# Mutating a minibinder against a bacterial Lipo-like protein

The starting design was a 75-residue minibinder directed at a bacterial Lipo-like protein, or possibly one domain of it.

Target sequence: MQTNSASVTGTVSYLPRIAMPPSAILEVTLVDVSRADAPAIILASQGAIFGDRQVPIPFELVYDPGQIDPRFSYAVQARIIVEGQLRFITTTRFPVITQGNPTEVEVRVDLVSQ

Starting binder: QNLLGENGQYSELPPKELRGIARAFLKNMKEEGIDVDEYSDEALRDLIKDLQPGMFSPKVVKELAEIIKEEFANQ

Co-folded model of the target and the binder:
Amino acid sequence: MQTNSASVTGTVSYLPRIAMPPSAILEVTLVDVSRADAPAIILASQGAIFGDRQVPIPFELVYDPGQIDPRFSYAVQARIIVEGQLRFITTTRFPVITQGNPTEVEVRVDLVSQ
Amino acid sequence: QNLLGENGQYSELPPKELRGIARAFLKNMKEEGIDVDEYSDEALRDLIKDLQPGMFSPKVVKELAEIIKEEFANQ
Repeated sequence: MQTNSASVTGTVSYLPRIAMPPSAILEVTLVDVSRADAPAIILASQGAIFGDRQVPIPFELVYDPGQIDPRFSYAVQARIIVEGQLRFITTTRFPVITQGNPTEVEVRVDLVSQ
Repeated sequence: QNLLGENGQYSELPPKELRGIARAFLKNMKEEGIDVDEYSDEALRDLIKDLQPGMFSPKVVKELAEIIKEEFANQ
């Protein structure tokens, strides 16, 4: 039986040596970012608490390959939320799928400092 | 709540989160060797959009750029 799905895989990590509490939430999204001046279109998302895990945390974003236009730009974005506060966010682009970009990517998030 | 909107974009953010995100961008820009002073206001907004396309509304991009410039000047 042929399935109608594909995936983008990888890990999310950060450079600071900071452990997250078990209640921290990692959110990873696959987005169509073809129009920089418009909202990103979400193709897939994954949210999970850290629990007893620490970075690097693996992710798998399952999407419908029929929704992919080879002319369009797709990227992975991620963030880490602790007790309702944004603590880490991607600040660089992680392109995937089209235009020669991979489907496996190591995503770095950066500390949202006070 | 810090969740993205249904369309995947932050349309507004509390001032504390705006500052924290701006500092995260600035830290990354410094690590990449980007001299923020060499960017016009418009060029800096364009850079933010290029780094994280579609994540922030134009209002939030403008606010982030203003804070980045202010924080860079205070270094």

All structures and outcomes described here were predicted by computation, and none was measured.

The end of the binder's second helix and the following loop, D50 to M55, lay along target residues I89 to R93 and reached V33, A40 and Q77. Backbone hydrogen bonds paired binder L51 with target R93, and binder G54 with target A40. From the first helix, I21 rested against target L86 and V112, F25 met target T91, and K16 and R23 hydrogen-bonded to target Q114. The binder's opening loop contacted target P39 and R79.

## 1. N to G at position 28

Relative to the starting design, N to G at position 28 was predicted to bind worse. In the first helix, N28 had grazed target T91, T92, R108 and D110. Glycine made no lasting contact, and binder Y10 lost its hydrogen bond to target R79. Glycine's flexibility may also have loosened the helix. The starting design remained the current lead.

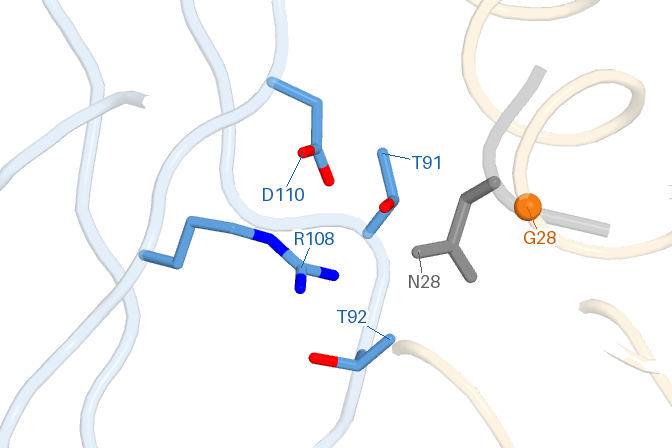
N to G at position 28, with the old residue in gray, the new in orange, and target T91, T92, R108 and D110 in blue. Throughout, dashed lines are the polar contacts of just the one model drawn; the discussion ignores those that don't recur across predictions.

## 2. D to Q at position 50

With D to Q at position 50, predicted binding came out about equal to the current lead's. This second-helix aspartate had formed a salt bridge and a backbone hydrogen bond with target R93, which glutamine only brushed. Binder P53 gained contact with target A36, so the lost bonds were perhaps offset or worth little. The mutation was not kept.

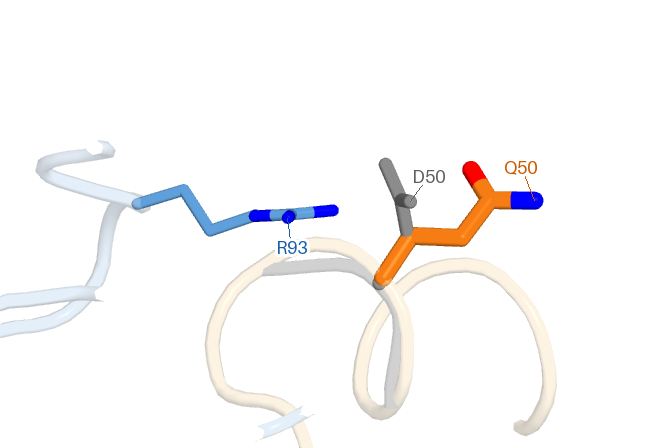
D to Q at position 50, beside target R93.

## 3. S to I at position 11 and E to H at position 12

Computationally, the candidate carrying S to I at position 11 and E to H at position 12 bound better than the current lead. Neither original loop residue had consistently touched the target. I11 now lightly met target R79 and I89, while H12 stayed free. Binder Y10 exchanged its hydrogen bond to target R79 for packing against target A38 and P39, and binder Q9 left that proline. The loop may have found a better nonpolar fit, though neither mutation could be credited alone. Both were carried forward.

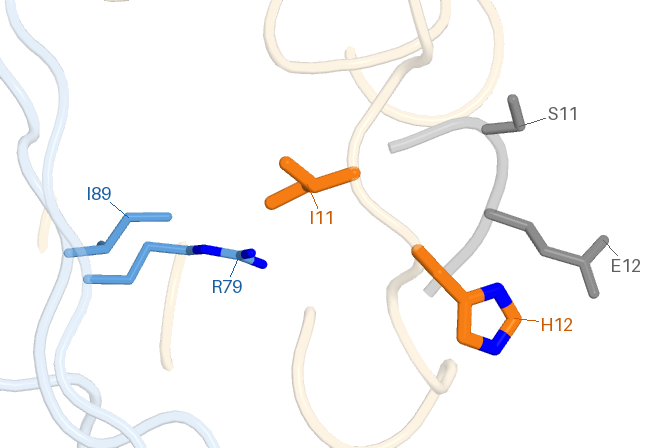
S to I at position 11 and E to H at position 12, near target R79 and I89, with the old binder overlaid on the new pose.

## 4. N to S at position 2

A candidate with N to S at position 2 was expected to match the current lead. Near the start of the opening loop, N2 had skimmed target I42 and S45. Serine lost these faint contacts, apparently at little cost. The lead was unchanged.

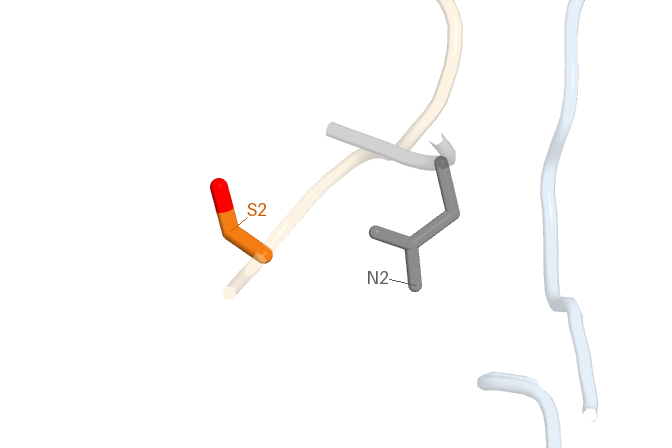
N to S at position 2, with the old binder overlaid on the new pose and no target residue close enough to draw.

## 5. Y to H at position 10

The effect of Y to H at position 10 was a large drop in predicted affinity. The loop tyrosine had lain against target A38 and P39, whereas histidine found no stable partner. Binder L51 also lost its packing with target T92, although binder Q52 gained a hydrogen bond to target Q77. A smaller, more polar ring probably suited the alanine and proline surface poorly. Y10 stayed.

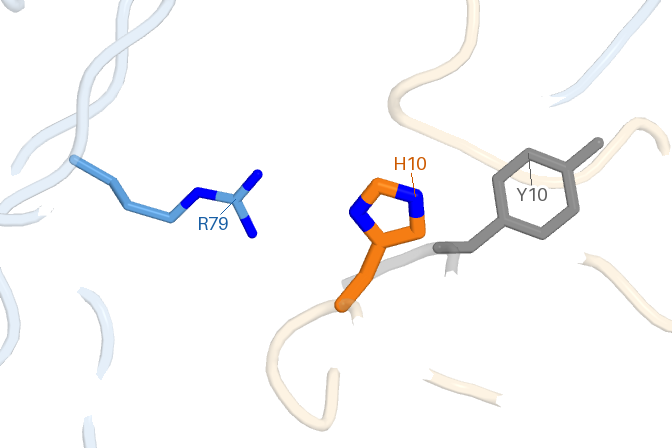
Y to H at position 10, with target R79 and the old binder overlaid on the new pose.

## 6. F to I at position 25

With F to I at position 25 in place, modelled binding fell sharply. Both side chains reached target T91 from the first helix, but binder I21 lost target L86, and binder R23 lost its hydrogen bond to target Q114. Binder L4 and N7 picked up contacts among target T29, I41 and R79. Isoleucine branches close to the backbone and may have disturbed how the helix sat. The candidate was dropped.

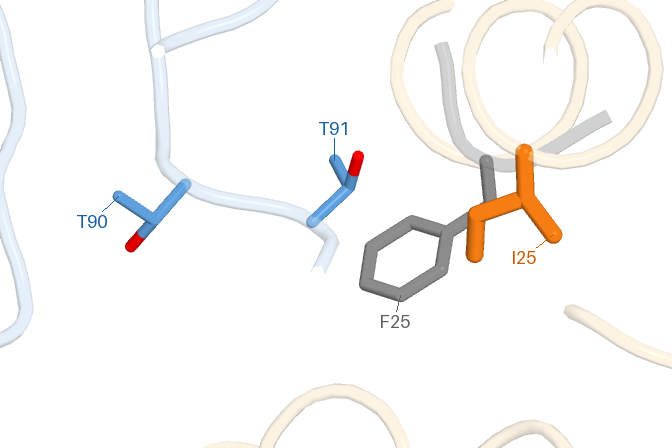
F to I at position 25, beside target T90 and T91.

## 7. G to L at position 5 and E to Y at position 6

Relative to the current lead, G to L at position 5 with E to Y at position 6 was predicted to bind far worse. In the opening loop, G5 had brushed target I42, and E6 target I41. Neither replacement held a contact, the binder shifted, and its Y10 lost target A38. Added bulk or the loss of glycine's flexibility may have reshaped the loop. Neither mutation was kept.

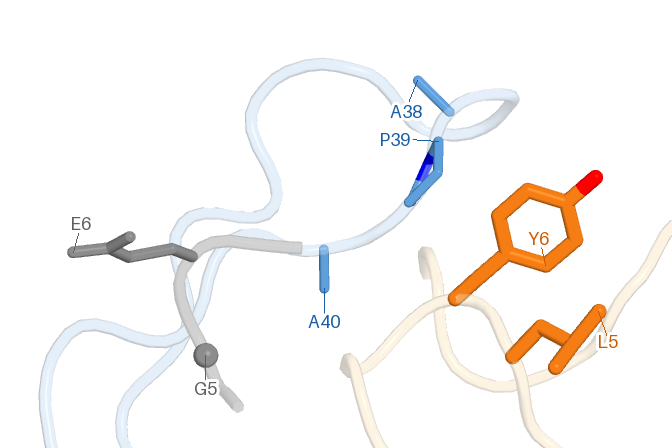
G to L at position 5 and E to Y at position 6, with target A38, P39 and A40 and the old binder overlaid on the new pose.

## 8. F to N at position 25

With F to N at position 25, computed binding came out about level with the current lead's. Asparagine only grazed target T91, where phenylalanine had packed. Binder Y10 left target A38 and P39 to hydrogen-bond with R79, and binder Q52 lost its bond to target T90. New contacts, from binder N7 to target P39 and binder K49 to target A36, may have compensated. An aromatic ring therefore seemed inessential here, but the lead retained F25.

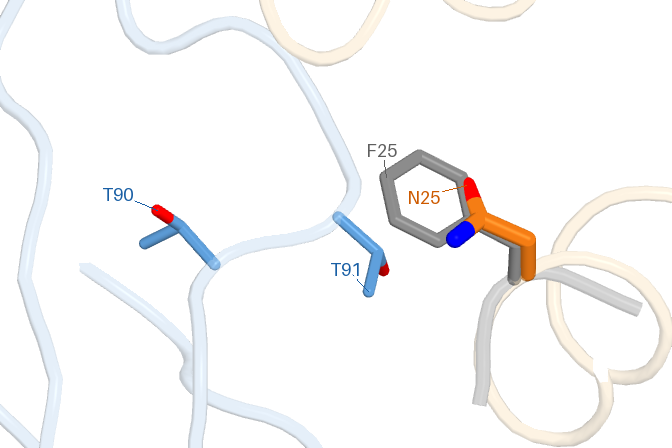
F to N at position 25, beside target T90 and T91.

## 9. F to H at position 25 and E to I at position 31

Computationally, the candidate carrying F to H at position 25 and E to I at position 31 bound far less favorably than the current lead. In the first helix, F25 had rested on target T91 and E31 had formed a salt bridge with target R108. The candidate could not be placed reliably, so its contacts were unknown. Isoleucine could not supply that charge pairing, a plausible cost, but the mutations' effects were not separated. Both were discarded.

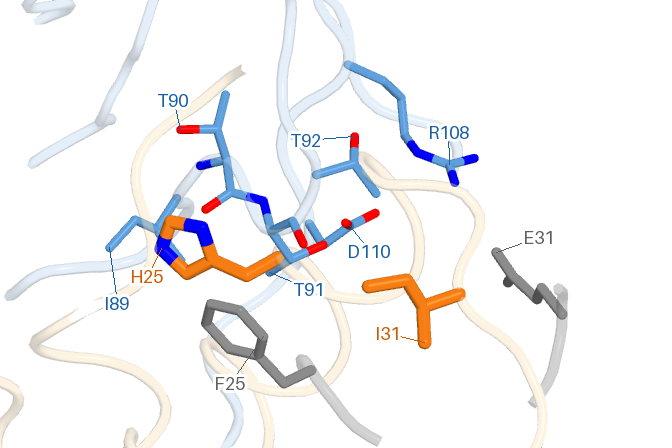
F to H at position 25 and E to I at position 31, overlaid on the earlier design's pose, with target I89, T90, T91, T92, R108 and D110.

## 10. F to M at position 56

Against a candidate with F to M at position 56, the current lead was expected to remain the better binder. In the loop after the second helix, F56 had lightly touched target I89, and methionine did not maintain this contact. A rigid ring may have covered that nonpolar side chain better than a flexible chain could. F56 stayed.

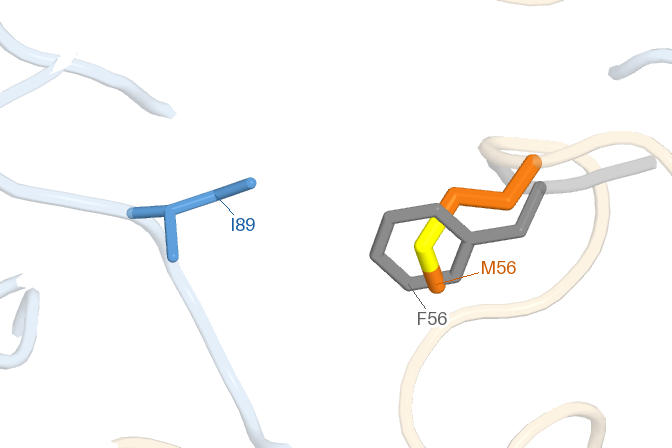
F to M at position 56, beside target I89.

## 11. P to D at position 14

The effect of P to D at position 14 was a rise in predicted affinity. Neither residue, in the loop before the first helix, consistently touched the target, so contacts did not explain the result. A change in the loop's preferred shape was one possibility. This candidate became the current lead.

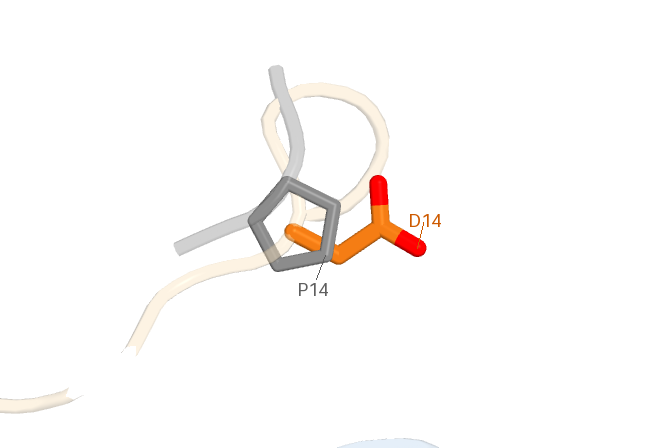
P to D at position 14, with no target residue close enough to draw.

## 12. G to L at position 20

With G to L at position 20 in place, predicted binding fell steeply. This first-helix glycine had sat just within reach of target L111, V112 and S113. Leucine pressed against V112 and S113, while binder E17 lost its packing with target L86. The larger side chain may have wedged the helix away from a close fit. It was not kept.

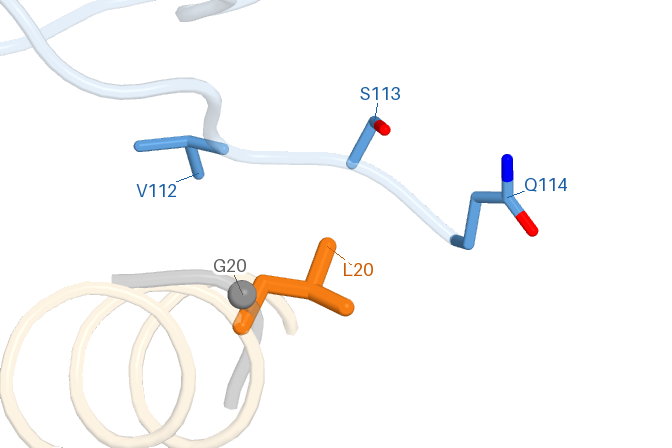
G to L at position 20, beside target V112, S113 and Q114.

## 13. M to R at position 55

Relative to the current lead, M to R at position 55 was predicted to bind better. Arginine preserved the loop methionine's packing against target Q77 and I89, and added hydrogen bonds to target T90 and the backbone of target A78. Its long stem apparently stood in for methionine, while the bonds at its tip outweighed any repulsion from the target's nearby R79. The mutation joined the lead.

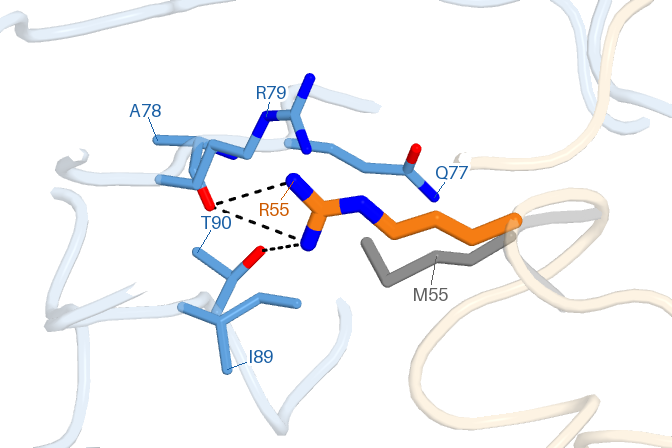
M to R at position 55, among target Q77, A78, R79, I89 and T90.

## 14. L to P at position 51

With L to P at position 51, modelled binding came out much weaker than for the current lead. At the end of the second helix, L51 had contacted target T92 and bonded backbone to backbone with target R93. Proline touched target T91 and T92 but lost that bond, plausibly because it lacks an amide hydrogen and restricts the backbone. Binder Q52 rearranged, and binder Y10 and I11 lost target A38 and R79, respectively. L51 stayed.

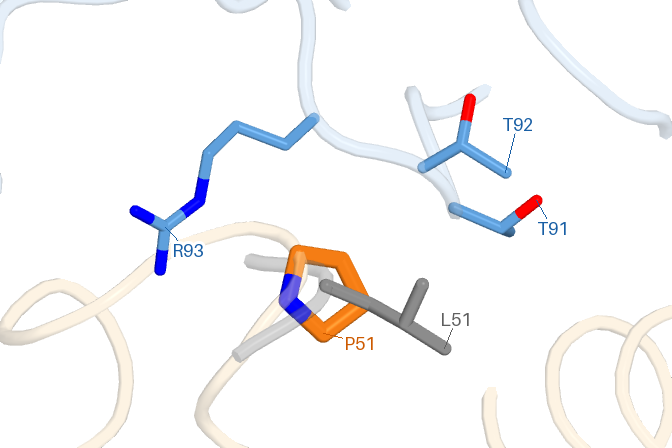
L to P at position 51, beside target T91, T92 and R93.

## 15. L to F at position 3 and F to Y at position 25

Computationally, the candidate carrying L to F at position 3 and F to Y at position 25 bound less well than the current lead. Loop position 3 had no lasting target contact before or after. Tyrosine preserved the helix's contact with target T91, and binder I21 gained target I89. These contacts did not account for the decline or identify the mutation responsible. Both were dropped.

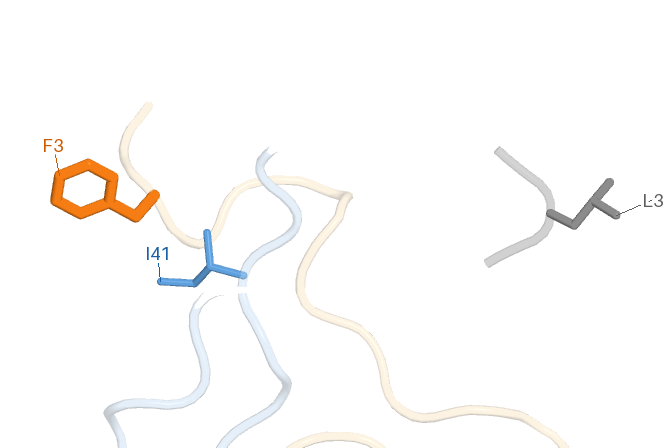
L to F at position 3, near target I41, with the old binder overlaid on the new pose.

## 16. A to I at position 24

Against a candidate with A to I at position 24, the current lead was expected to stay ahead. In the first helix, A24 had grazed target T91, D110 and L111. Isoleucine packed against these and V112, and binder I21 and R55 also gained contacts. However, binder L51 lost its packing with target T92, and binder Q52 lost its hold on target T90. Extra bulk seemed to improve local packing at the expense of the neighboring segment. A24 stayed.

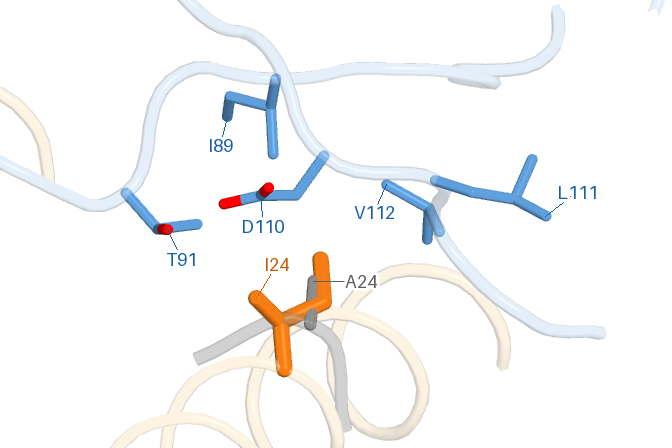
A to I at position 24, among target I89, T91, D110, L111 and V112.

## 17. A to S at position 24

The effect of A to S at position 24 was a large loss of predicted affinity. Where alanine had made only light contacts, serine hydrogen-bonded to target D110. Binder I21 gained target I89, but binder I11 and L51 lost their packing with target R79 and T92, respectively. The new bond may not have repaid the cost of taking a hydroxyl out of water. Together with isoleucine, this suggested a site suited to something both small and nonpolar. The mutation was not kept.

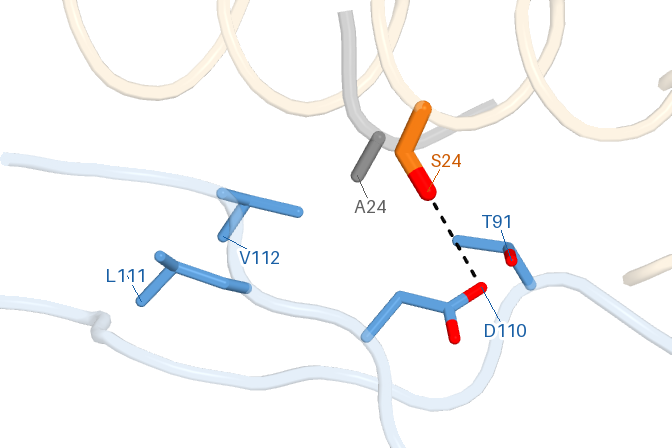
A to S at position 24, beside target T91, D110, L111 and V112.

## The final design and what the predictions favor

The best design was candidate 13, which carried S to I at position 11, E to H at position 12, P to D at position 14 and M to R at position 55. It was predicted to bind far better than the start, and its interface was modelled with confidence.

Final binder: QNLLGENGQYIHLDPKELRGIARAFLKNMKEEGIDVDEYSDEALRDLIKDLQPGRFSPKVVKELAEIIKEEFANQ

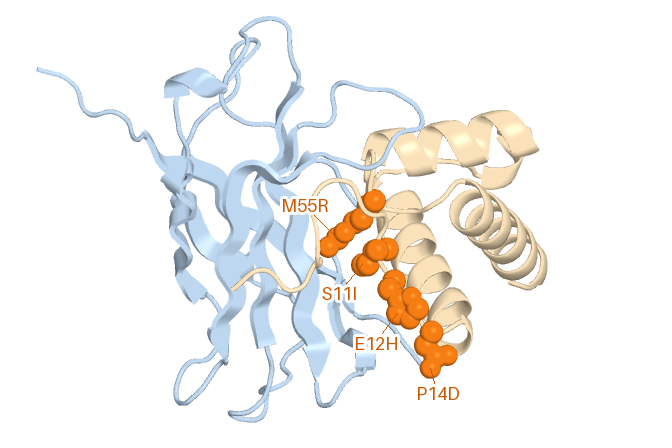
The whole final complex, with the target in pale blue, the binder in pale orange and the side chains that differ from the start as orange spheres.

The predictions favored an interface centered on binder residues 49 to 56. L51 and G54 supplied backbone hydrogen bonds, polar Q52 engaged the target's threonines at 90 to 92, and P53 rested against target V33 and R93. Position 55 favored arginine, which could both pack and donate hydrogen bonds, and position 56 favored phenylalanine over methionine beside target I89. Binder K49 and E31 paired with target D37 and R108, respectively, while the charge at binder position 50 appeared dispensable.

In the opening loop, the preferred arrangement placed Y10 against target A38 and P39, with nonpolar I11 against target R79. Along the first helix, E17 and I21 met target L86, and R23 bonded to target Q114. Glycine at 20 and alanine at 24 were favored where the helix passed the target's 110 to 113 stretch. Binder position 25 accepted phenylalanine or asparagine.

The predictions argued against bulk at binder positions 20 and 24, serine at 24, histidine at 10, isoleucine at 25, glycine at 28 and proline at 51. They also discouraged adding a local contact at the cost of established packing elsewhere.